Researcher: How does a nanobody grip a site where helices give way to short loops, mixing polar backbone groups with aromatic, aliphatic and charged side chains? That is the problem posed by this target, a predicted transcriptional regulator from Clostridia, or possibly one domain of it.

The target sequence is: MYKLKIKEFRVNAGYSQAYMASLLNMSKSYYSDLENCKYPIKLSTLCKIAKIFNVHSSDLFMCEHELSE

The starting nanobody is: QVQLVETGGGLVQPGGSLRLSCTASGFLINIYVMYWVRQAPGKGLEWLSGIMGPHGHTSYARSVKGRFTISRDNAKNTLYLQMNSLQPDDTAVYFCVKRHRDIYTGKTYLYWGQGTQVTVSS

The two are predicted to dock like this:
Amino acid sequence: MYKLKIKEFRVNAGYSQAYMASLLNMSKSYYSDLENCKYPIKLSTLCKIAKIFNVHSSDLFMCEHELSE
Amino acid sequence: QVQLVETGGGLVQPGGSLRLSCTASGFLINIYVMYWVRQAPGKGLEWLSGIMGPHGHTSYARSVKGRFTISRDNAKNTLYLQMNSLQPDDTAVYFCVKRHRDIYTGKTYLYWGQGTQVTVSS
């Protein structure tokens, strides 16, 4: 169980969902669903996003146990 | 904490050049929209330039387009403004600004450095 931080990175970079989807070669609606955790994200997709933002892939999510203390 | 420190201001003759630097700490500069803004004596704030996202798309105000260039060095976490062909009316305090969008409230917050003085005179 995990929480994604992808929307936060996208919004603060000034990118639209359509732009992110184009970078990842997917539909805007599919990207939106991934960003809202409606479908499981593939590790390959997470790695691509980490490359886009030049961050560690671990910056893009938190495991549930790390959120609850 | 978010901190922005501008340097590189000073006195320069008309037609001269300066490069301003803004060193950021507490966040990664390449993943936020960043601006340069100035305030001339007795005047309001004037947006000059912006750079957005890791791909570095840039934009400029009409008053500085062609003379000023925004850039950054991600390894140094530093934003730059190269200012060429400076004129007396470019005299101002220059600020580096971080744009933060809170995704939960939808509000936009601006975080400002302390500014650096640029004076263009003979």

Modeller: Every structure and binding outcome here is computed, with none measured. Numbering runs sequentially along each chain and follows no antibody scheme. In the starting model, CDR1 and CDR2 hydrogen-bond to the backbone of target Asn12 and Ala13 and cover nearby aromatic residues, while CDR3 lies along the helix bearing target Lys7, Glu8 and Val11. Each variant is compared with the reference, meaning the best design so far.

Researcher: What does His55 to Trp do in CDR2?

Modeller: Predicted affinity decreases. Binder His55 hydrogen-bonds to target Tyr19, rests against Leu23 and bonds through its backbone to Tyr15. The larger indole may be hard to accommodate, but the variant has no reliable pose to confirm that.

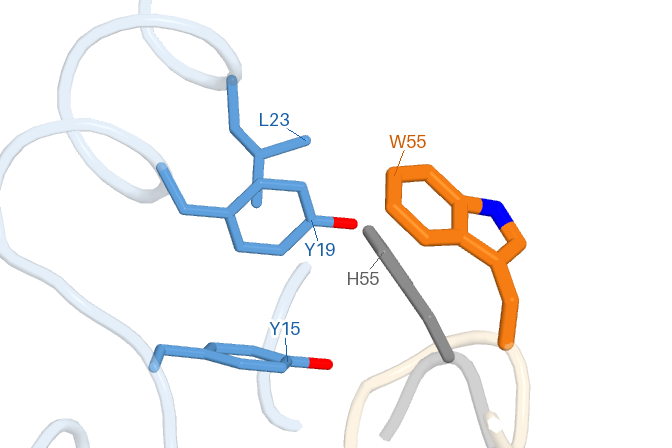
His55 to Trp is overlaid on the reference pose near target Tyr15, Tyr19 and Leu23, with the old side chain gray, the new one orange and target residues blue. Dashes in these pictures mark polar contacts in a single prediction; the text counts only contacts that most of the models share.

Researcher: And His55 to Met together with Ile103 to Arg?

Modeller: That variant is predicted to bind far worse. Besides altering CDR2, it puts a charge where CDR3's Ile103 lies against target Lys7, Glu8 and Val11. Its placement is uncertain, and the effects of the two substitutions cannot be separated.

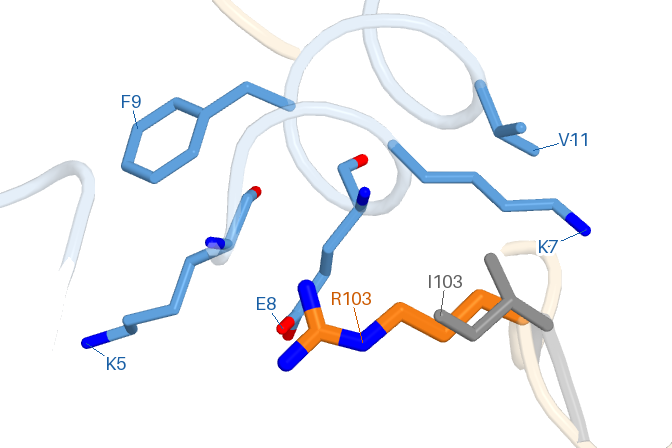
Ile103 to Arg is overlaid on the reference pose beside target Lys7, Glu8 and Val11.

Researcher: What about Tyr32 to Gln with Gly53 to Leu?

Modeller: The predicted effect is strongly negative. In the reference, CDR1's Tyr32 leans on target Asn12, and CDR2's Gly53 shares a backbone hydrogen bond with target Ala13. Leucine might crowd that close approach, and glutamine lacks the flat ring, but no dependable structure distinguishes these explanations.

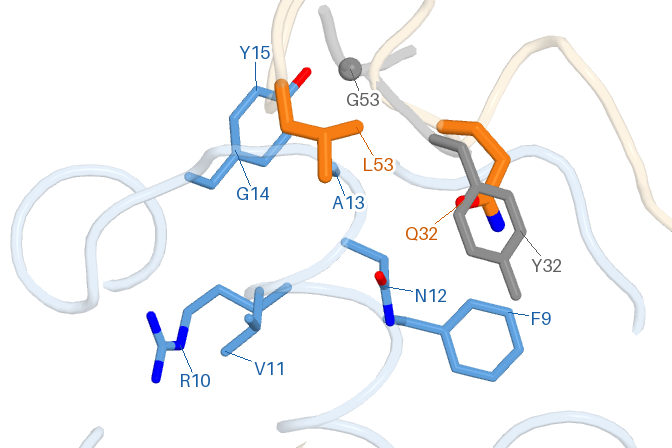
Gly53 to Leu and Tyr32 to Gln are overlaid on the reference pose around target Asn12, Ala13 and Gly14.

Researcher: How does Gly53 to Arg fare alongside His55 to Val?

Modeller: It is predicted to bind worse. A large side chain again replaces the glycine next to target Ala13, and valine cannot reproduce histidine's hydrogen bond to target Tyr19. Either could matter, though the new contacts are unresolved.

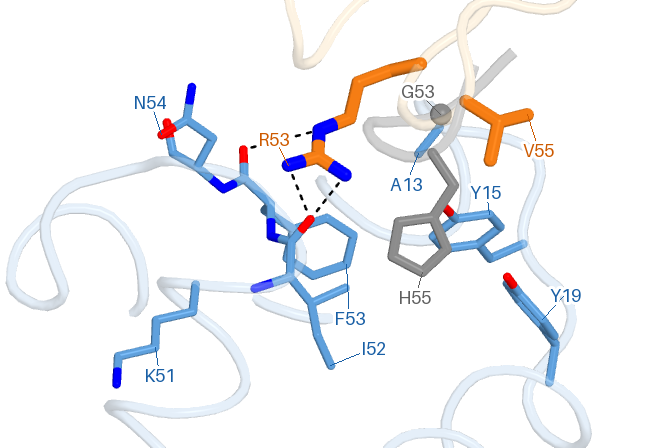
Gly53 to Arg and His55 to Val appear with target Ala13, Tyr15, Tyr19 and Phe53.

Researcher: In CDR3, what follows from Arg99 to Leu?

Modeller: The predicted effect is negative. Binder Arg99 donates a hydrogen bond to the backbone of target Val11, which a leucine side chain cannot do. With no trustworthy pose, I cannot say whether that bond, the charge or the shape is responsible.

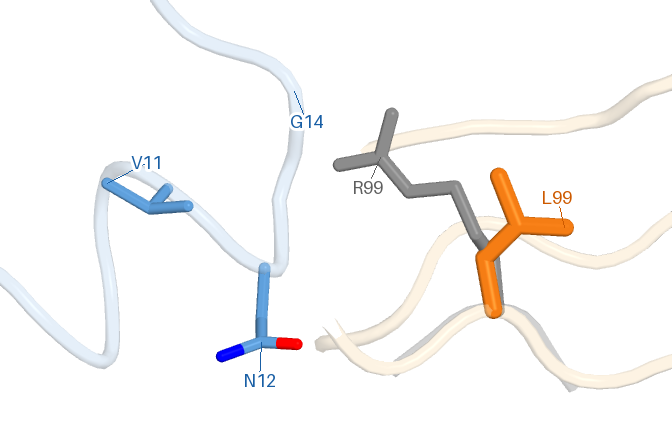
Arg99 to Leu is shown beside target Val11, Asn12 and Gly14.

Researcher: And nearby, Arg101 to Asn?

Modeller: Predicted affinity is essentially unchanged, so the reference stays. Like arginine, asparagine touches target Val11 and bonds through its backbone to Asn12, suggesting that this position needs no positive charge. Binder Arg99 also loses its bond to target Val11, so that bond alone may not explain the Leu99 result.

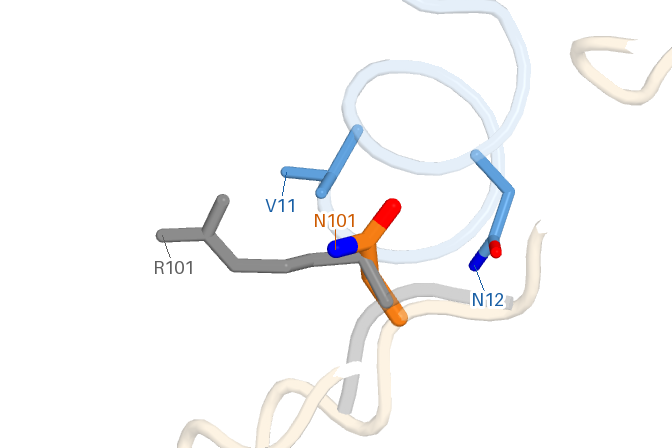
Arg101 to Asn is shown with target Val11 and Asn12.

Researcher: What happens with Ile31 to Trp in CDR1?

Modeller: This variant is predicted to bind worse. Binder Ile31 nestles against target Phe9 and Phe53 while its backbone pairs with that of Ala13. Tryptophan is also hydrophobic but may be too bulky here, although the complex is too uncertain to establish a clash.

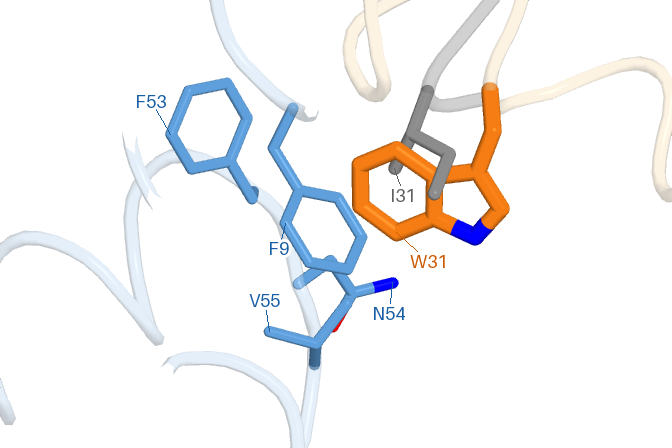
Ile31 to Trp appears among target Phe9, Phe53, Asn54 and Val55.

Researcher: Suppose Asn30 to Trp, His100 to Leu and Ile103 to Phe come together.

Modeller: Predicted affinity decreases. Binder Asn30 hydrogen-bonds to the backbone of target Phe53, His100 only grazes target Asn12, and Ile103 sits on the helix. Removing the amide or adding aromatic bulk could be costly, but the variant finds no clear binding mode and no single substitution can be blamed.

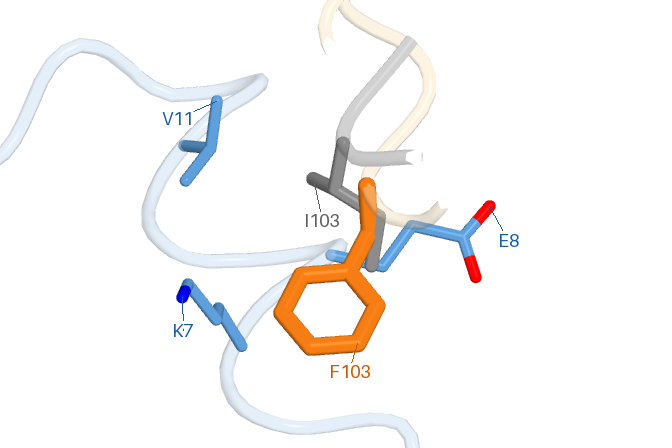
Ile103 to Phe is shown against target Lys7, Glu8 and Val11.

Researcher: What of Ile31 to Val, Tyr32 to Asn and Pro54 to Tyr?

Modeller: Together they are predicted to bind far worse. CDR2's Pro54 fits against target Tyr15, Ile52 and Phe53, adjoining the patch under binder Ile31. Replacing its rigid ring while shrinking two CDR1 side chains plausibly disrupts this packing, though where the variant would sit is unclear.

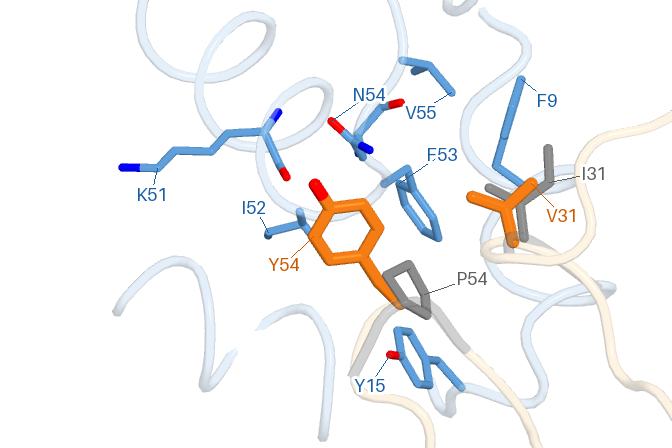
Ile31 to Val and Pro54 to Tyr are overlaid on the reference pose near target Phe9, Tyr15, Ile52 and Phe53.

Researcher: And Leu28 to Asp with Tyr32 to Arg?

Modeller: Predicted affinity decreases sharply. Binder Leu28 merely brushes target Val55, while Tyr32 covers target Asn12. New charges in CDR1 may be costly to strip of water, but no credible pose is available. Every variant replacing Tyr32 fares badly, though always with other substitutions present.

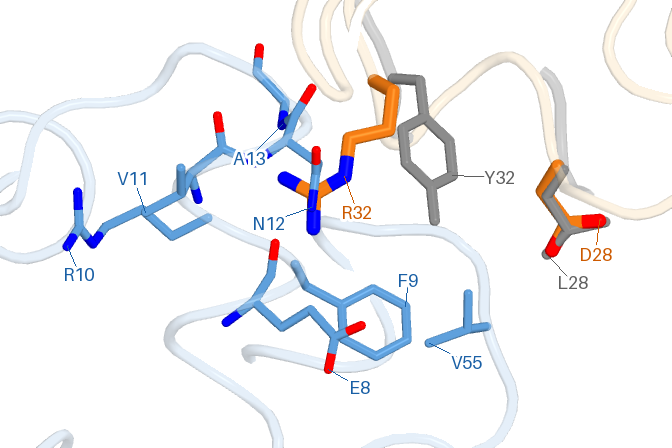
Tyr32 to Arg and Leu28 to Asp are overlaid on the reference pose near target Phe9, Asn12 and Val55.

Researcher: What does Arg101 to Val do?

Modeller: It is predicted to bind better and replaces the starting design as the reference. Binder Val101 keeps the contact with target Val11 and the backbone hydrogen bond to Asn12, so the contacts do not explain the gain. A compact nonpolar side chain may suit target Val11 better than arginine or asparagine does.

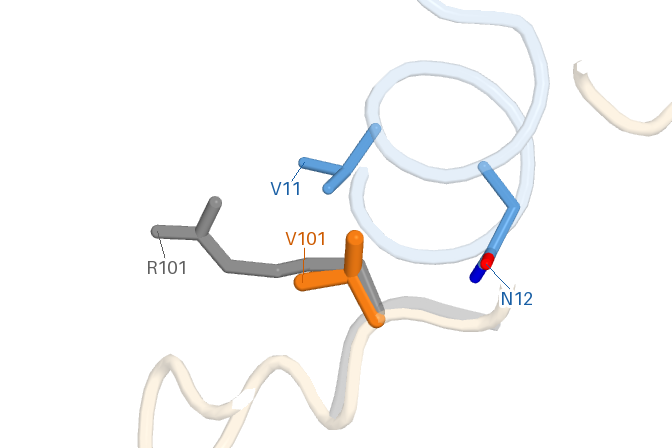
Arg101 to Val is shown with target Val11 and Asn12.

Researcher: On that background, how about Ile31 to Leu with Ile103 to Val?

Modeller: Predicted affinity increases, and both substitutions carry forward. In the Val101 design, binder Ile31 packs only against target Phe9, whereas Leu31 also reaches Phe53 and Val55 and retains the backbone bond to Ala13. Binder Val103 meets the same helix residues as isoleucine. Leucine's broader hydrophobic contact is a plausible cause, but neither substitution is tested alone.

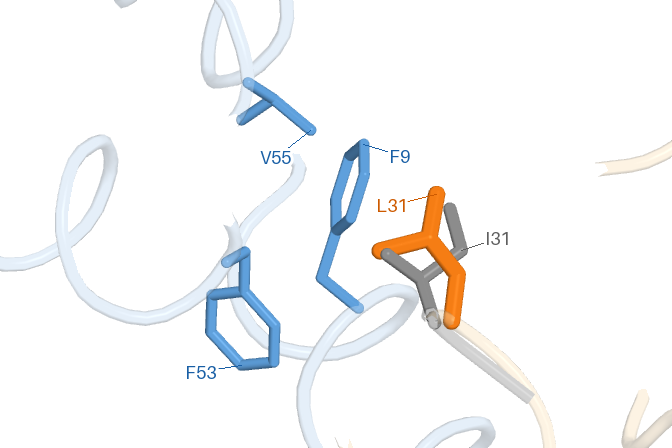
Ile31 to Leu appears among target Phe9, Phe53 and Val55.

Researcher: What is the effect of Val33 to Ser in CDR1?

Modeller: The predicted effect is strongly negative. Serine preserves the backbone hydrogen bond to target Asn12, though binder His57 loses its contact with target Tyr19. That hardly accounts for so large a drop. Perhaps valine's branched side chain helps hold the binding loops in shape.

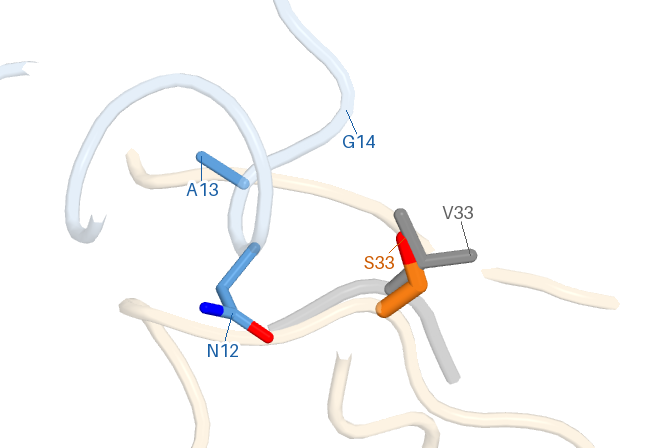
Val33 to Ser is shown beside target Asn12, Ala13 and Gly14.

Researcher: And Val103 to Arg by itself?

Modeller: It is predicted to bind far worse. Arginine gains a hydrogen bond to the backbone of target Leu4 and still touches Glu8, but gives up valine's packing against Lys7 and Val11. I infer that covering the nonpolar parts of this helix is worth more than the added polar bond.

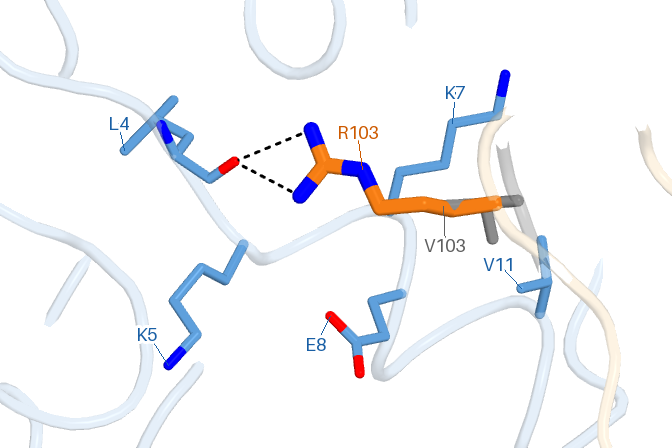
Val103 to Arg appears with target Leu4, Lys7, Glu8 and Val11.

Researcher: How do Leu31 to Met and Val103 to Trp fare together?

Modeller: Predicted affinity decreases steeply. Flexible methionine replaces the leucine against target Phe9, Phe53 and Val55, and a large ring replaces the valine on the helix. Either might spoil a close fit, but the variant cannot be placed with confidence.

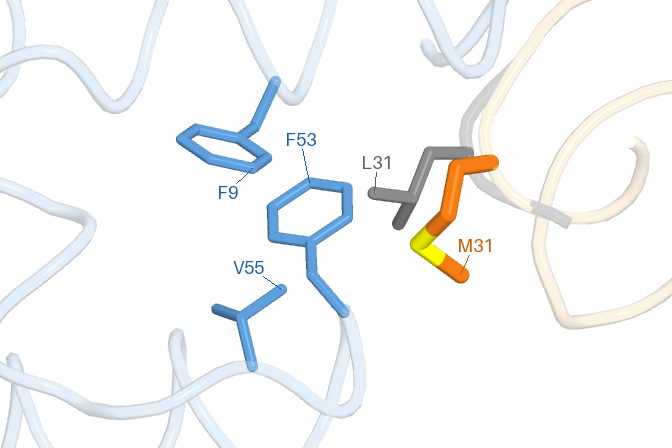
Leu31 to Met is shown among target Phe9, Phe53 and Val55.

Researcher: What about Met52 to Arg in CDR2?

Modeller: The predicted effect is neutral, so methionine stays. Arginine keeps the contact with target Gly14 and adds a hydrogen bond to its backbone, while binder His55 gains packing against target Tyr15 and Tyr19. The cost of ordering and desolvating arginine may cancel those additions.

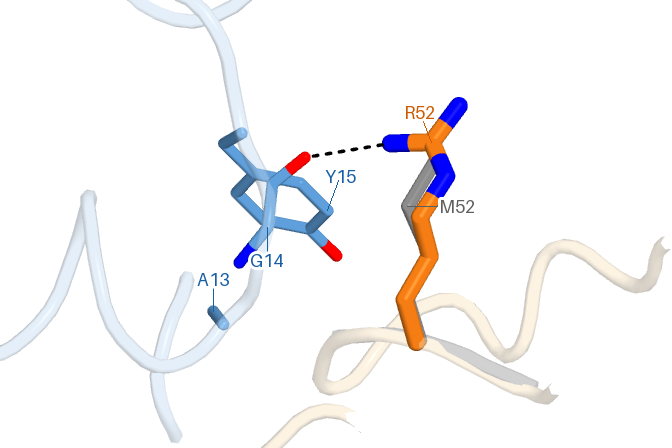
Met52 to Arg is shown beside target Ala13, Gly14 and Tyr15.

Researcher: And Leu28 to Arg, His55 to Gly and His100 to Phe in combination?

Modeller: That variant is predicted to bind better and becomes the reference. Binder Arg28 hydrogen-bonds to the backbone of target Asn54, where leucine has no lasting contact. Binder Gly55 gives up target Tyr19 and Leu23 but keeps the backbone bond to Tyr15, so histidine's side chain is dispensable in this setting. Binder Phe100, like histidine, only skims target Asn12. The credit cannot be divided among the three.

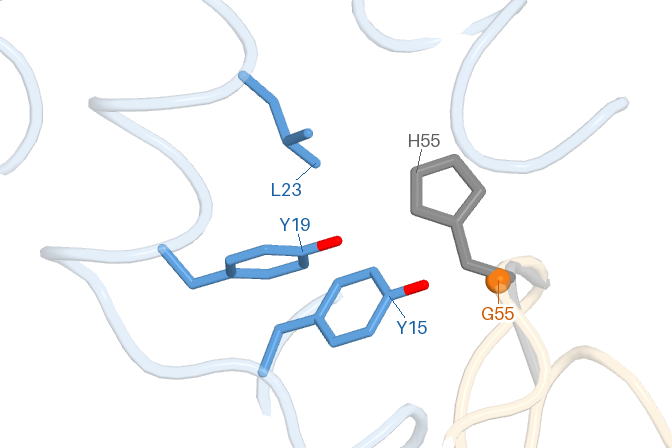
His55 to Gly is shown with target Tyr15, Tyr19 and Leu23.

Researcher: Which design is best overall?

Modeller: That one, which is predicted to bind far better than the start and has a confidently modelled interface. It carries Leu28 to Arg, Ile31 to Leu, His55 to Gly, His100 to Phe, Arg101 to Val and Ile103 to Val.

Its sequence is: QVQLVETGGGLVQPGGSLRLSCTASGFRINLYVMYWVRQAPGKGLEWLSGIMGPGGHTSYARSVKGRFTISRDNAKNTLYLQMNSLQPDDTAVYFCVKRFVDVYTGKTYLYWGQGTQVTVSS

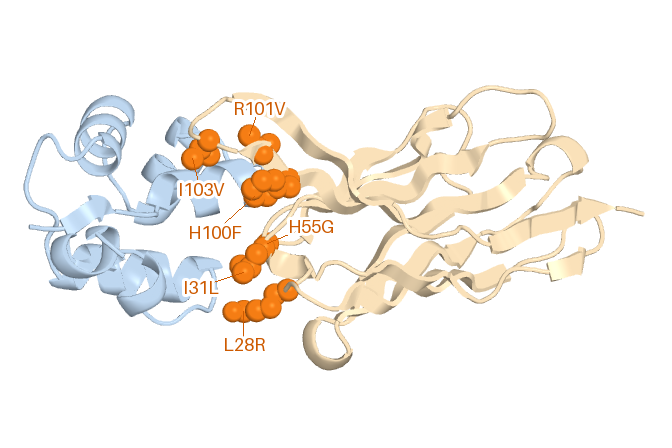
The whole final complex shows the target in pale blue and the binder in pale orange, with side chains that differ from the start as orange spheres.

Researcher: So what does this target want from a binder?

Modeller: The predictions favor backbone hydrogen bonds surrounded by compact nonpolar side chains. The backbones of binder Leu31 and Gly53 bond to target Ala13, those of Val33 and Val101 to target Asn12, and that of Gly55 to target Tyr15. Binder Leu31 and Pro54 cover the hydrophobic patch around target Phe53, Val101 and Val103 lie on the helix around target Val11, and Tyr32 rests on target Asn12. Polar side chains complete the interface: binder Arg28 and Arg99 reach target backbone, and His57 bonds to target Tyr19.

The predictions disfavor tryptophan at binder positions 31 and 55, serine at 33, leucine at 99 and arginine at 103. Less certainly, since the evidence comes from combined substitutions, they favor keeping Tyr32, Gly53 and Pro54 and avoiding aromatic bulk at 103. An extra hydrogen bond does not by itself raise predicted affinity, least of all when it costs nonpolar packing.